Scientist: The target is a YdeI/OmpD-associated family protein from Pseudomonadota, possibly just one domain of it, and the binder is an antibody Fv.

Target: IIAFASAADWEAWLGAQPRTSSGVWLKFAKKSSGIASVSQPEAVEGALCHGWIDGQSNPVDKDFWLIRFTPRKARSRWS

Starting Fv: VH: QVQLLQSGAELVRPGSSVKISCKASGYTFTSYGIHWVKQRPGQGLEWIGQINPKKGTAHYNGNFRDKATLTADKSSSTAYMHLSSLTSEDSAVYFCARTLPIAFVLGYWGQGTLVTVSA VL: DIQMTQSPASLSVSVGETVTITCRASENILNQLIWYQQKQGKSPQLLVYAADKLADGVPSRFSGSGSGTQYSLKINSLQSEDFGSYYCQHSFTLPLTFGAGTKLEIK

Here is the predicted structure of the unmutated complex.
């Protein structure tokens, strides 16, 4: 589980990951918390730009929640 | 390089207030929250809260909700903590800190500001 | 709030000894555990984050371990510059809370 301070930090982390990564759980602060960290829309946008996809979400408490991010798997190849 | 420079020591009377500054340099001020931590003499560390400089919003430890007010000035890259209704329990060193790229990991610390509340 | 119980409160040891400091969280913090060193009169300094990741510039004689509710900081072959206070902190939820500290003194 990781909470990134900014979208730039998340995208830098994504750029360093191997294609074989098993993924990561990101921790997000809810808007009402007043916390400085990467937002869910920013994280989803950054993931898509790096070939990752969001998946399952899980609650934590009134301030935080989790989303699973994994590398997007290649579809079946024709050839 | 990231630096946090705090204002100097304060000697104040009970019932008064004080405002501590934390000037940031070496990074984009609005990209990271500034956290504040209290340390009483001979005692451990206590988290006060965090200011989001981009939005101007803060999150407080409930123990400090009626004691501390956190603000930030984007134009001067400076965070502030205002402490009100001071008592001897508020005599402490106060630190500001910034996170690593991973939130809530306090990697960069100011030098601390000693506040002494003298009856 | 998550309570962090740190032990021992103080420890008298000699240079060259190996030390283990422990930190127990009142609930599972999913490896969101940080260790700080604070020398007298100075600001805390980051040693370990994410339970077992050394911060940049921290000597390899320091190591963190643990999971769930129980975590440890180990210092192999103590050096004279290692004396001071050590604090754990969780970063899982708010408020952030610290252990009460371990003062490491020369014997």

Where is the site?

Colleague: It spans the target's N-terminal stretch from I1 to D9, K27, the segment from S33 to S37, and a patch around V60 and F64. Numbering is sequential along each chain, not an antibody scheme. Every structure and binding outcome here is predicted, not measured.

Scientist: The first round combines heavy S31H, G33H and F104Y. S31 grazes target A5 and S6, G33 grazes target A36, and F104 rests against target A3, I35 and F64. What happens?

Colleague: Predicted binding is much weaker, with no reliable pose. Added bulk or polarity may be the trouble, but no single mutation can be blamed.

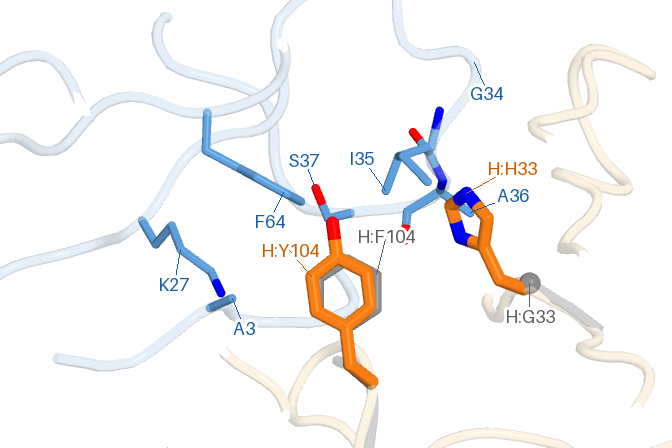
Heavy F104Y and G33H, overlaid on the baseline pose near target I35, A36 and F64, with old side chains gray, new ones orange and target residues blue. The close-ups each come from a single predicted structure, whose polar contacts are dashed; the text counts only contacts that most of the models share.

Scientist: What about heavy P101E? This CDR-H3 proline lies against target D9 and makes a backbone hydrogen bond with target A5.

Colleague: It gives much weaker predicted binding and no trustworthy placement. Glutamate would put a negative charge beside the target's aspartate, so repulsion is plausible.

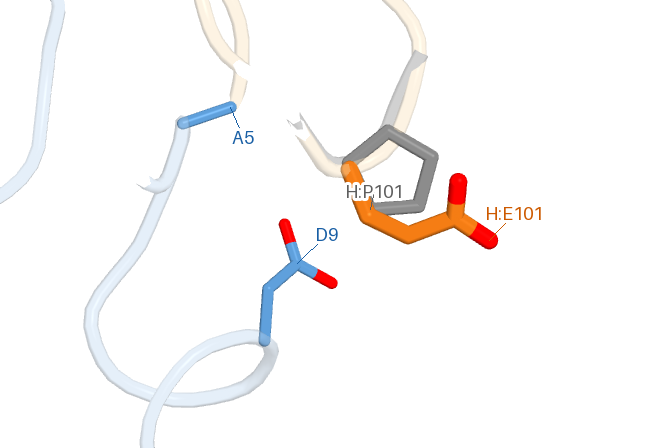
Heavy P101E with target A5 and D9.

Scientist: Next are heavy A58V and A103L. A58 skims target S33 and G34, while A103 touches target A3 and hydrogen bonds with it backbone to backbone.

Colleague: Predicted binding is weaker. The pose is uncertain, so contacts offer no explanation.

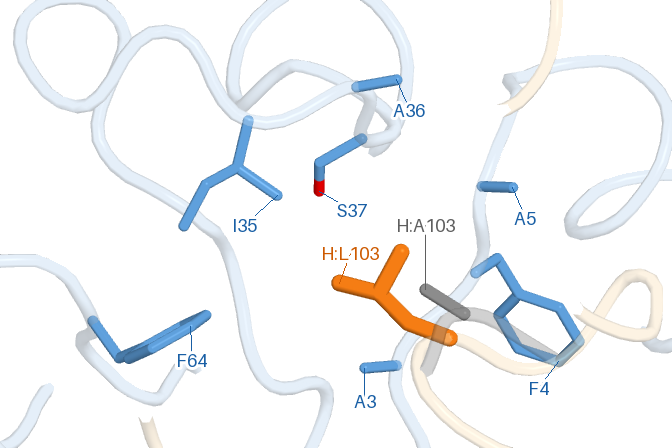
Heavy A103L near target A3, A5, I35 and S37.

Scientist: And heavy A58V alone, at the fringe of target S33 and G34?

Colleague: Predicted binding is essentially unchanged, so the baseline stays. Valine remains peripheral. Heavy T57 gains packing and a backbone hydrogen bond at target G34, while heavy F104 loses target A3. This suggests the previous loss involves the leucine, at least in that combination.

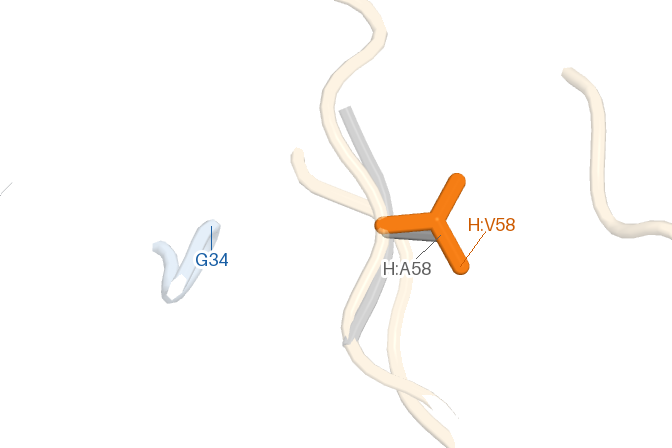
Heavy A58V beside target G34.

Scientist: Take heavy Y32V, N52Q and T57S. Y32 packs against target A5 and D9 and hydrogen bonds to D9, N52 meets target A36, and T57 brushes target G34.

Colleague: The prediction is for much weaker binding, without a dependable pose. Valine cannot supply tyrosine's hydrogen bond, which may matter, though the other mutations could contribute.

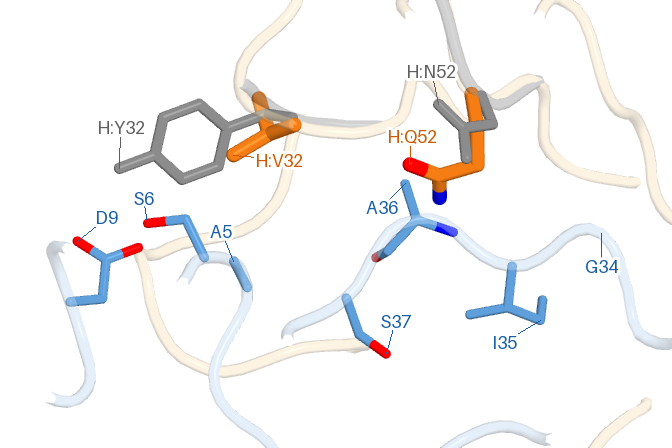
Heavy N52Q and Y32V, overlaid on the baseline pose near target A5, D9 and A36.

Scientist: How does heavy F104L fare, replacing the ring against target A3, I35 and F64?

Colleague: About the same in predicted binding, and it isn't kept. Leucine holds target I35 and F64 without A3, and light L94 picks up target D63. Apparently this patch accepts a hydrophobic side chain without a ring.

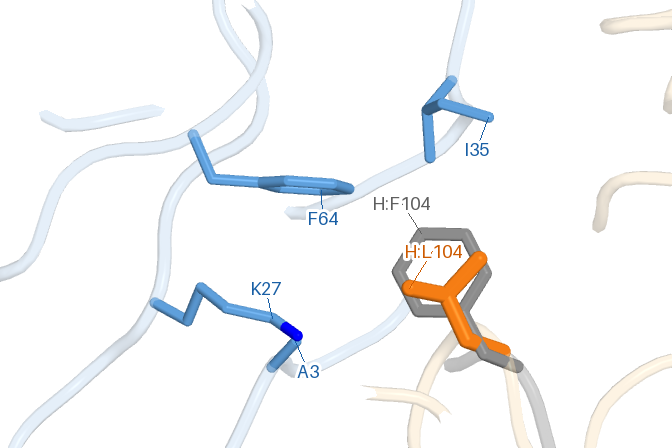
Heavy F104L with target A3, I35 and F64.

Scientist: In CDR-L3, consider light T93Y and L94Y. T93 only skirts target K27, V60, D61 and F64, while L94 sits against target I35 and F64.

Colleague: Predicted binding becomes much weaker, and no convincing complex emerges. Adjacent tyrosines may be too bulky here.

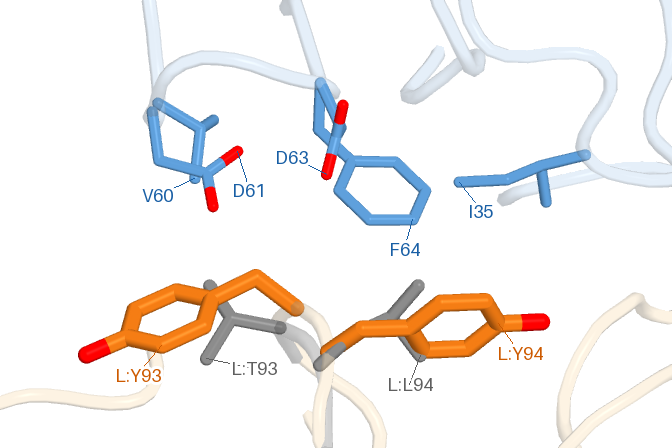
Light L94Y and T93Y near target I35, V60, D61 and F64.

Scientist: Now heavy Y32G and N52W with light T93N. The old residues contact target A5 and D9, meet target A36, and skirt the target's V60 patch, respectively.

Colleague: Weaker predicted binding, with the pose in doubt. Glycine removes the side chain that bonds to target D9, one possible cause among several.

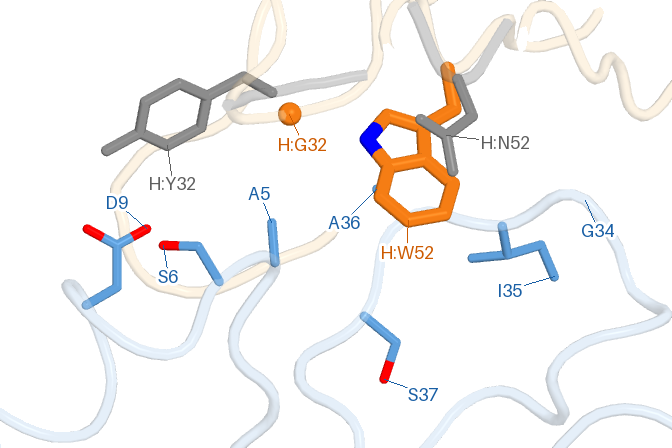
Heavy N52W and Y32G near target A5, D9, I35 and A36.

Scientist: What of heavy N52Q and T57L, where the asparagine meets target A36 and the threonine brushes target G34?

Colleague: This pair makes predicted binding much weaker and leaves no credible pose. Both rounds containing N52Q fare badly, hinting that a longer side chain fits poorly, but both also change heavy T57.

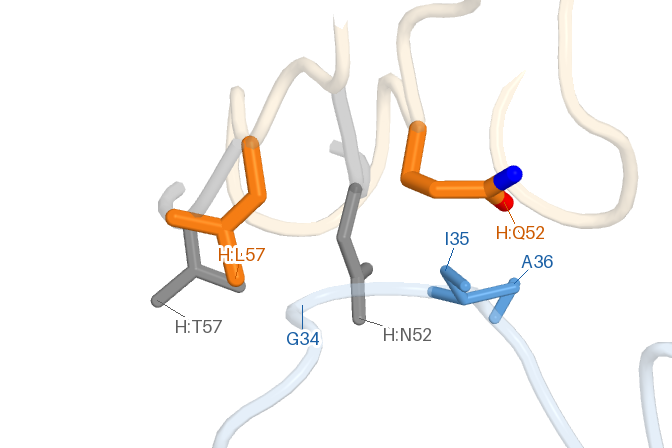
Heavy N52Q and T57L near target G34, I35 and A36.

Scientist: Then come heavy A58V, H59A and P101Y. A58 skims target S33 and G34. H59 bonds to the target's S33 backbone and touches I35, and P101 contacts target A5 and D9.

Colleague: Predicted binding is stronger, and all three enter the baseline. Y101 keeps proline's contacts and reaches target F4. A59 retains target I35 but loses the hydrogen bond. The heavy T57 and F104 shifts seen with A58V alone recur, and light L94 gains target D63. Since A58V alone is neutral, the gain probably involves the tyrosine's extra packing, the smaller residue at heavy 59, or both.

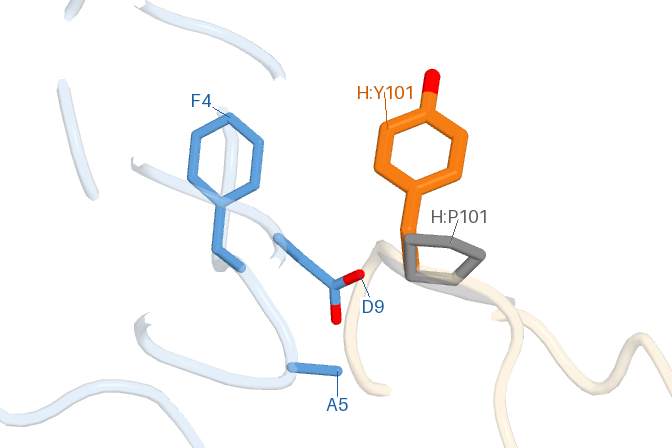
Heavy P101Y with target F4, A5 and D9.

Scientist: On that baseline, what about heavy N52W and light T93N? N52 meets target A36, and T93 grazes target V60, D61 and F64.

Colleague: Binding is predicted to be weaker, so neither is kept. W52 spans target I35 and A36, and N93 packs against target F64, while light L94 loses target D63. The contacts don't clearly explain it, and touching more of the target is no guarantee of a better fit.

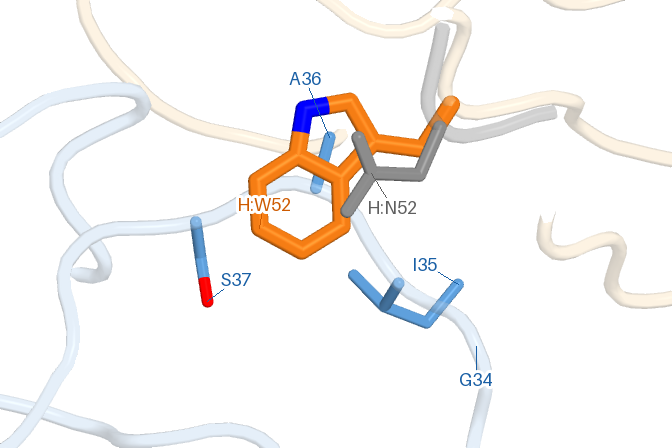
Heavy N52W near target G34, I35, A36 and S37.

Scientist: Next is heavy A103L by itself. The alanine touches target A3 and shares a backbone hydrogen bond with it.

Colleague: Here predicted binding is stronger, and leucine joins the baseline. It preserves both interactions and extends to target A5, I35 and S37, probably filling space between the two target segments. Heavy Y32 gains target S6 and light Q32 bonds to target K27, while heavy T57 loses its G34 packing. Leucine paired with A58V fares worse on the starting design, so its benefit seems to depend on heavy A59, Y101 or both.

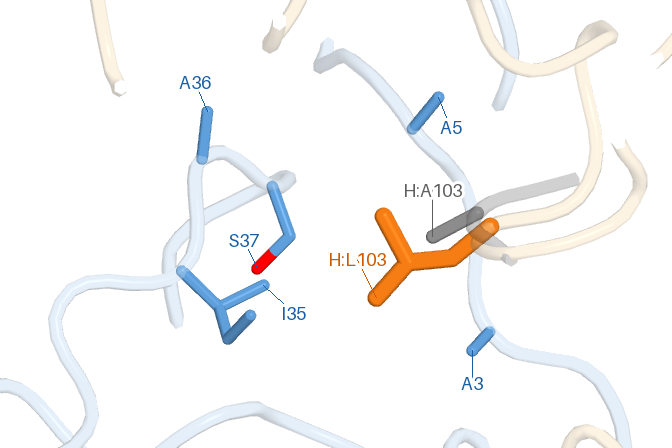
Heavy A103L with target A3, A5, I35 and S37.

Scientist: Consider heavy L103F with light L30F and F92I. L103 contacts target A3, A5, I35 and S37, and L30 touches target I1. F92 packs against target V60 and bonds to target K27 through its backbone.

Colleague: Much weaker binding is predicted, with no secure pose. The new rings may crowd the site, or losing the ring at light 92 may hurt. This round cannot separate them.

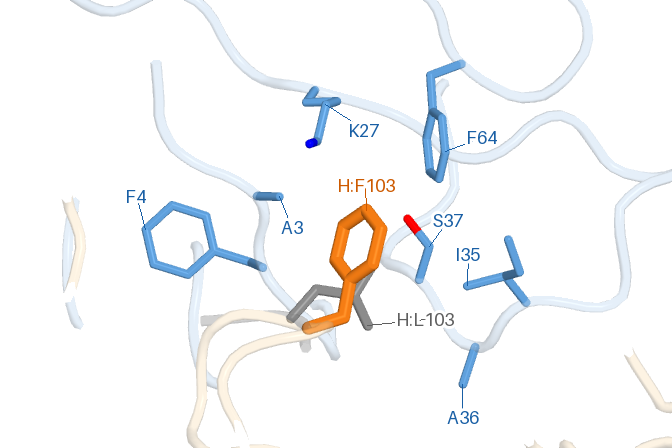
Heavy L103F near target A3, I35, S37 and F64.

Scientist: And light F92W with T93K? F92 contacts target V60 and K27, while T93 grazes target V60, D61 and F64.

Colleague: The pair gives stronger predicted binding and carries forward. W92 keeps the backbone hydrogen bond and packs against target I1, K27 and V60. K93 lies against target D61, though light Q32 loses its bond to K27. The broader ring and a positive charge near aspartate could each help, but neither is isolated and no salt bridge is evident.

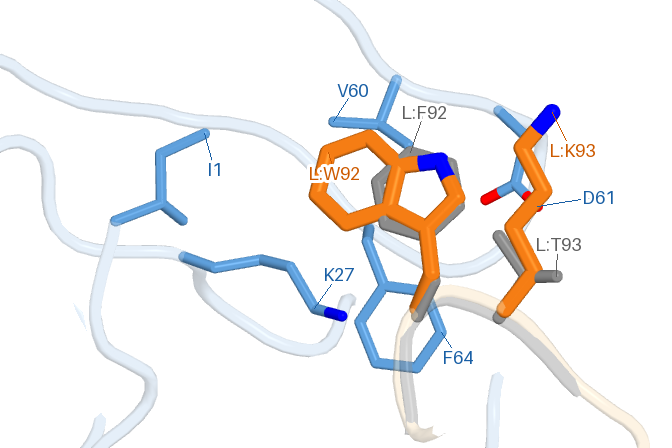
Light F92W and T93K with target I1, K27, V60 and D61.

Scientist: What follows from heavy Y32I and light L94N? Y32 covers target A5, S6 and D9, bonding to D9, and L94 contacts target I35, D63 and F64.

Colleague: Predicted binding ends up much weaker. I32 keeps only target A5. N94 holds target I35 and hydrogen bonds to D63, but leaves F64. Heavy Q50 gains packing with target A36, while heavy T57 loses its G34 bond and heavy L103 loses A5. The new contacts apparently cannot repay the lost ones.

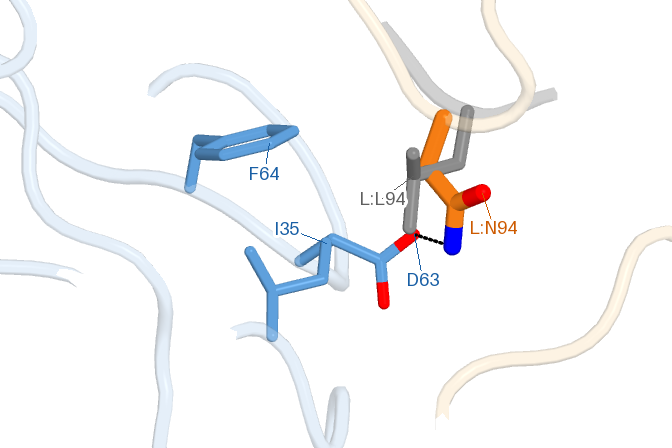
Light L94N with target I35, D63 and F64.

Scientist: Now heavy Y101P and light W92L. The tyrosine contacts target F4, A5 and D9, and the tryptophan target I1, K27 and V60.

Colleague: The result is much weaker predicted binding. Proline loses target F4, leucine keeps only the backbone bond to target K27, and heavy Y32 loses target S6. That suggests the large rings supply useful packing, although their shares are unknown.

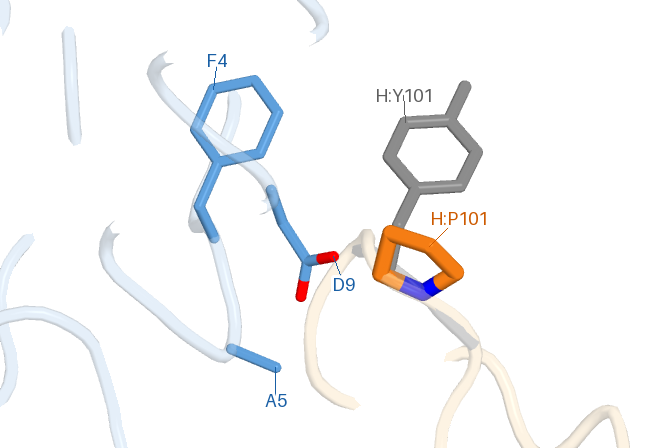
Heavy Y101P with target F4, A5 and D9.

Scientist: How about heavy F104R, where phenylalanine rests against target I35 and F64?

Colleague: With arginine, predicted binding is much weaker and the pose is unreliable. Burying a charge against those nonpolar residues is probably costly, which fits leucine being tolerated there.

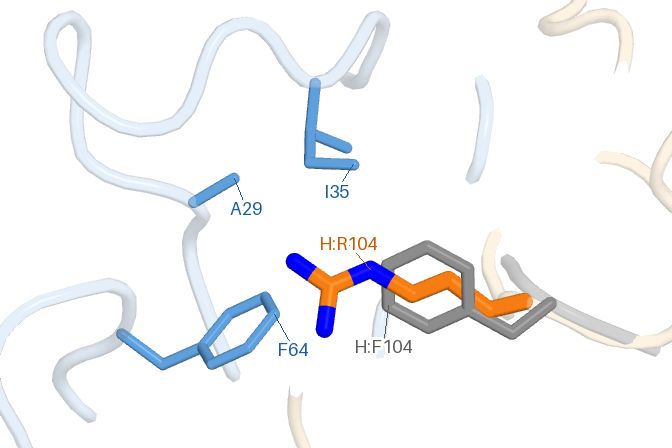
Heavy F104R, overlaid on the baseline pose near target A29, I35 and F64.

Scientist: And heavy A59L with light L94S? Both old residues touch target I35, and L94 also meets target D63 and F64.

Colleague: Together they leave predicted binding much weaker. L59 still touches target I35, but S94 loses it and only grazes D63 and F64. Lost hydrophobic cover is a likely cause, though the larger residue at heavy 59 may contribute.

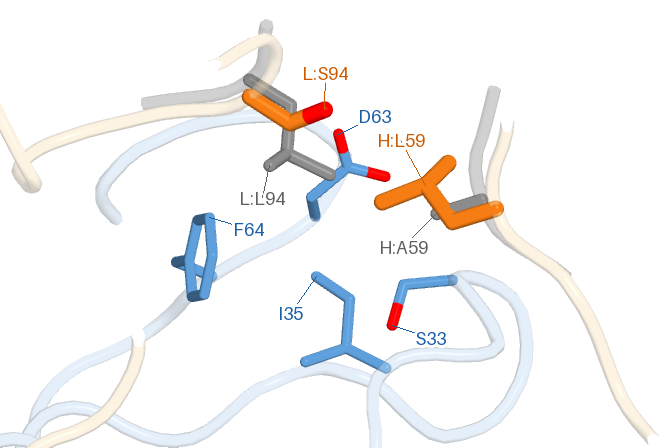
Light L94S and heavy A59L near target S33, I35, D63 and F64.

Scientist: Which design is best overall?

Colleague: The one carrying heavy A58V, H59A, P101Y and A103L with light F92W and T93K. Its predicted binding is much stronger than the start's, and its modelled interface is confident.

Final Fv: VH: QVQLLQSGAELVRPGSSVKISCKASGYTFTSYGIHWVKQRPGQGLEWIGQINPKKGTVAYNGNFRDKATLTADKSSSTAYMHLSSLTSEDSAVYFCARTLYILFVLGYWGQGTLVTVSA VL: DIQMTQSPASLSVSVGETVTITCRASENILNQLIWYQQKQGKSPQLLVYAADKLADGVPSRFSGSGSGTQYSLKINSLQSEDFGSYYCQHSWKLPLTFGAGTKLEIK

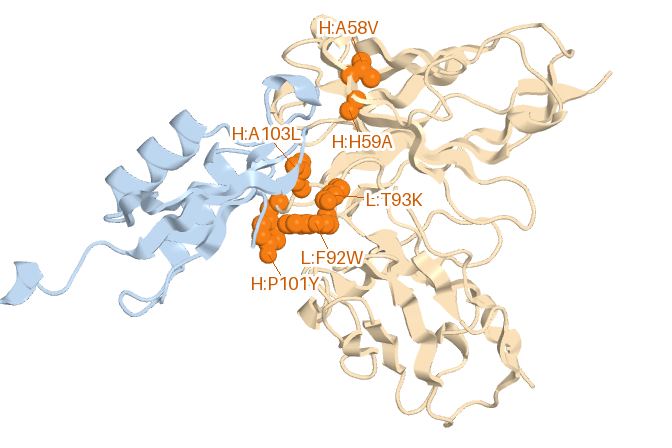
The whole final complex, with the target pale blue, the binder pale orange and side chains that differ from the start as orange spheres.

Scientist: So what does this target want from a binder?

Colleague: The predictions favor hydrophobic cover over target I35 and F64, from phenylalanine or leucine at heavy 104 and leucine at light 94. Heavy 101 and 103 make backbone hydrogen bonds with target A5 and A3. Leucine suits 103 in the setting of tyrosine at 101 and alanine at heavy 59. Tryptophan at light 92 covers target I1, K27 and V60, and is favored together with lysine at light 93 beside D61.

They also favor keeping heavy Y32 for its bond to target D9, and the modest CDR-H2 side chains along target G34 to A36, where heavy Q50 and T57 bond to the backbone. The clearest things to avoid are glutamate at heavy 101 and arginine at heavy 104. Replacing heavy Y32, N52 or light L94 also looks unfavorable, though that evidence comes only from combined mutations.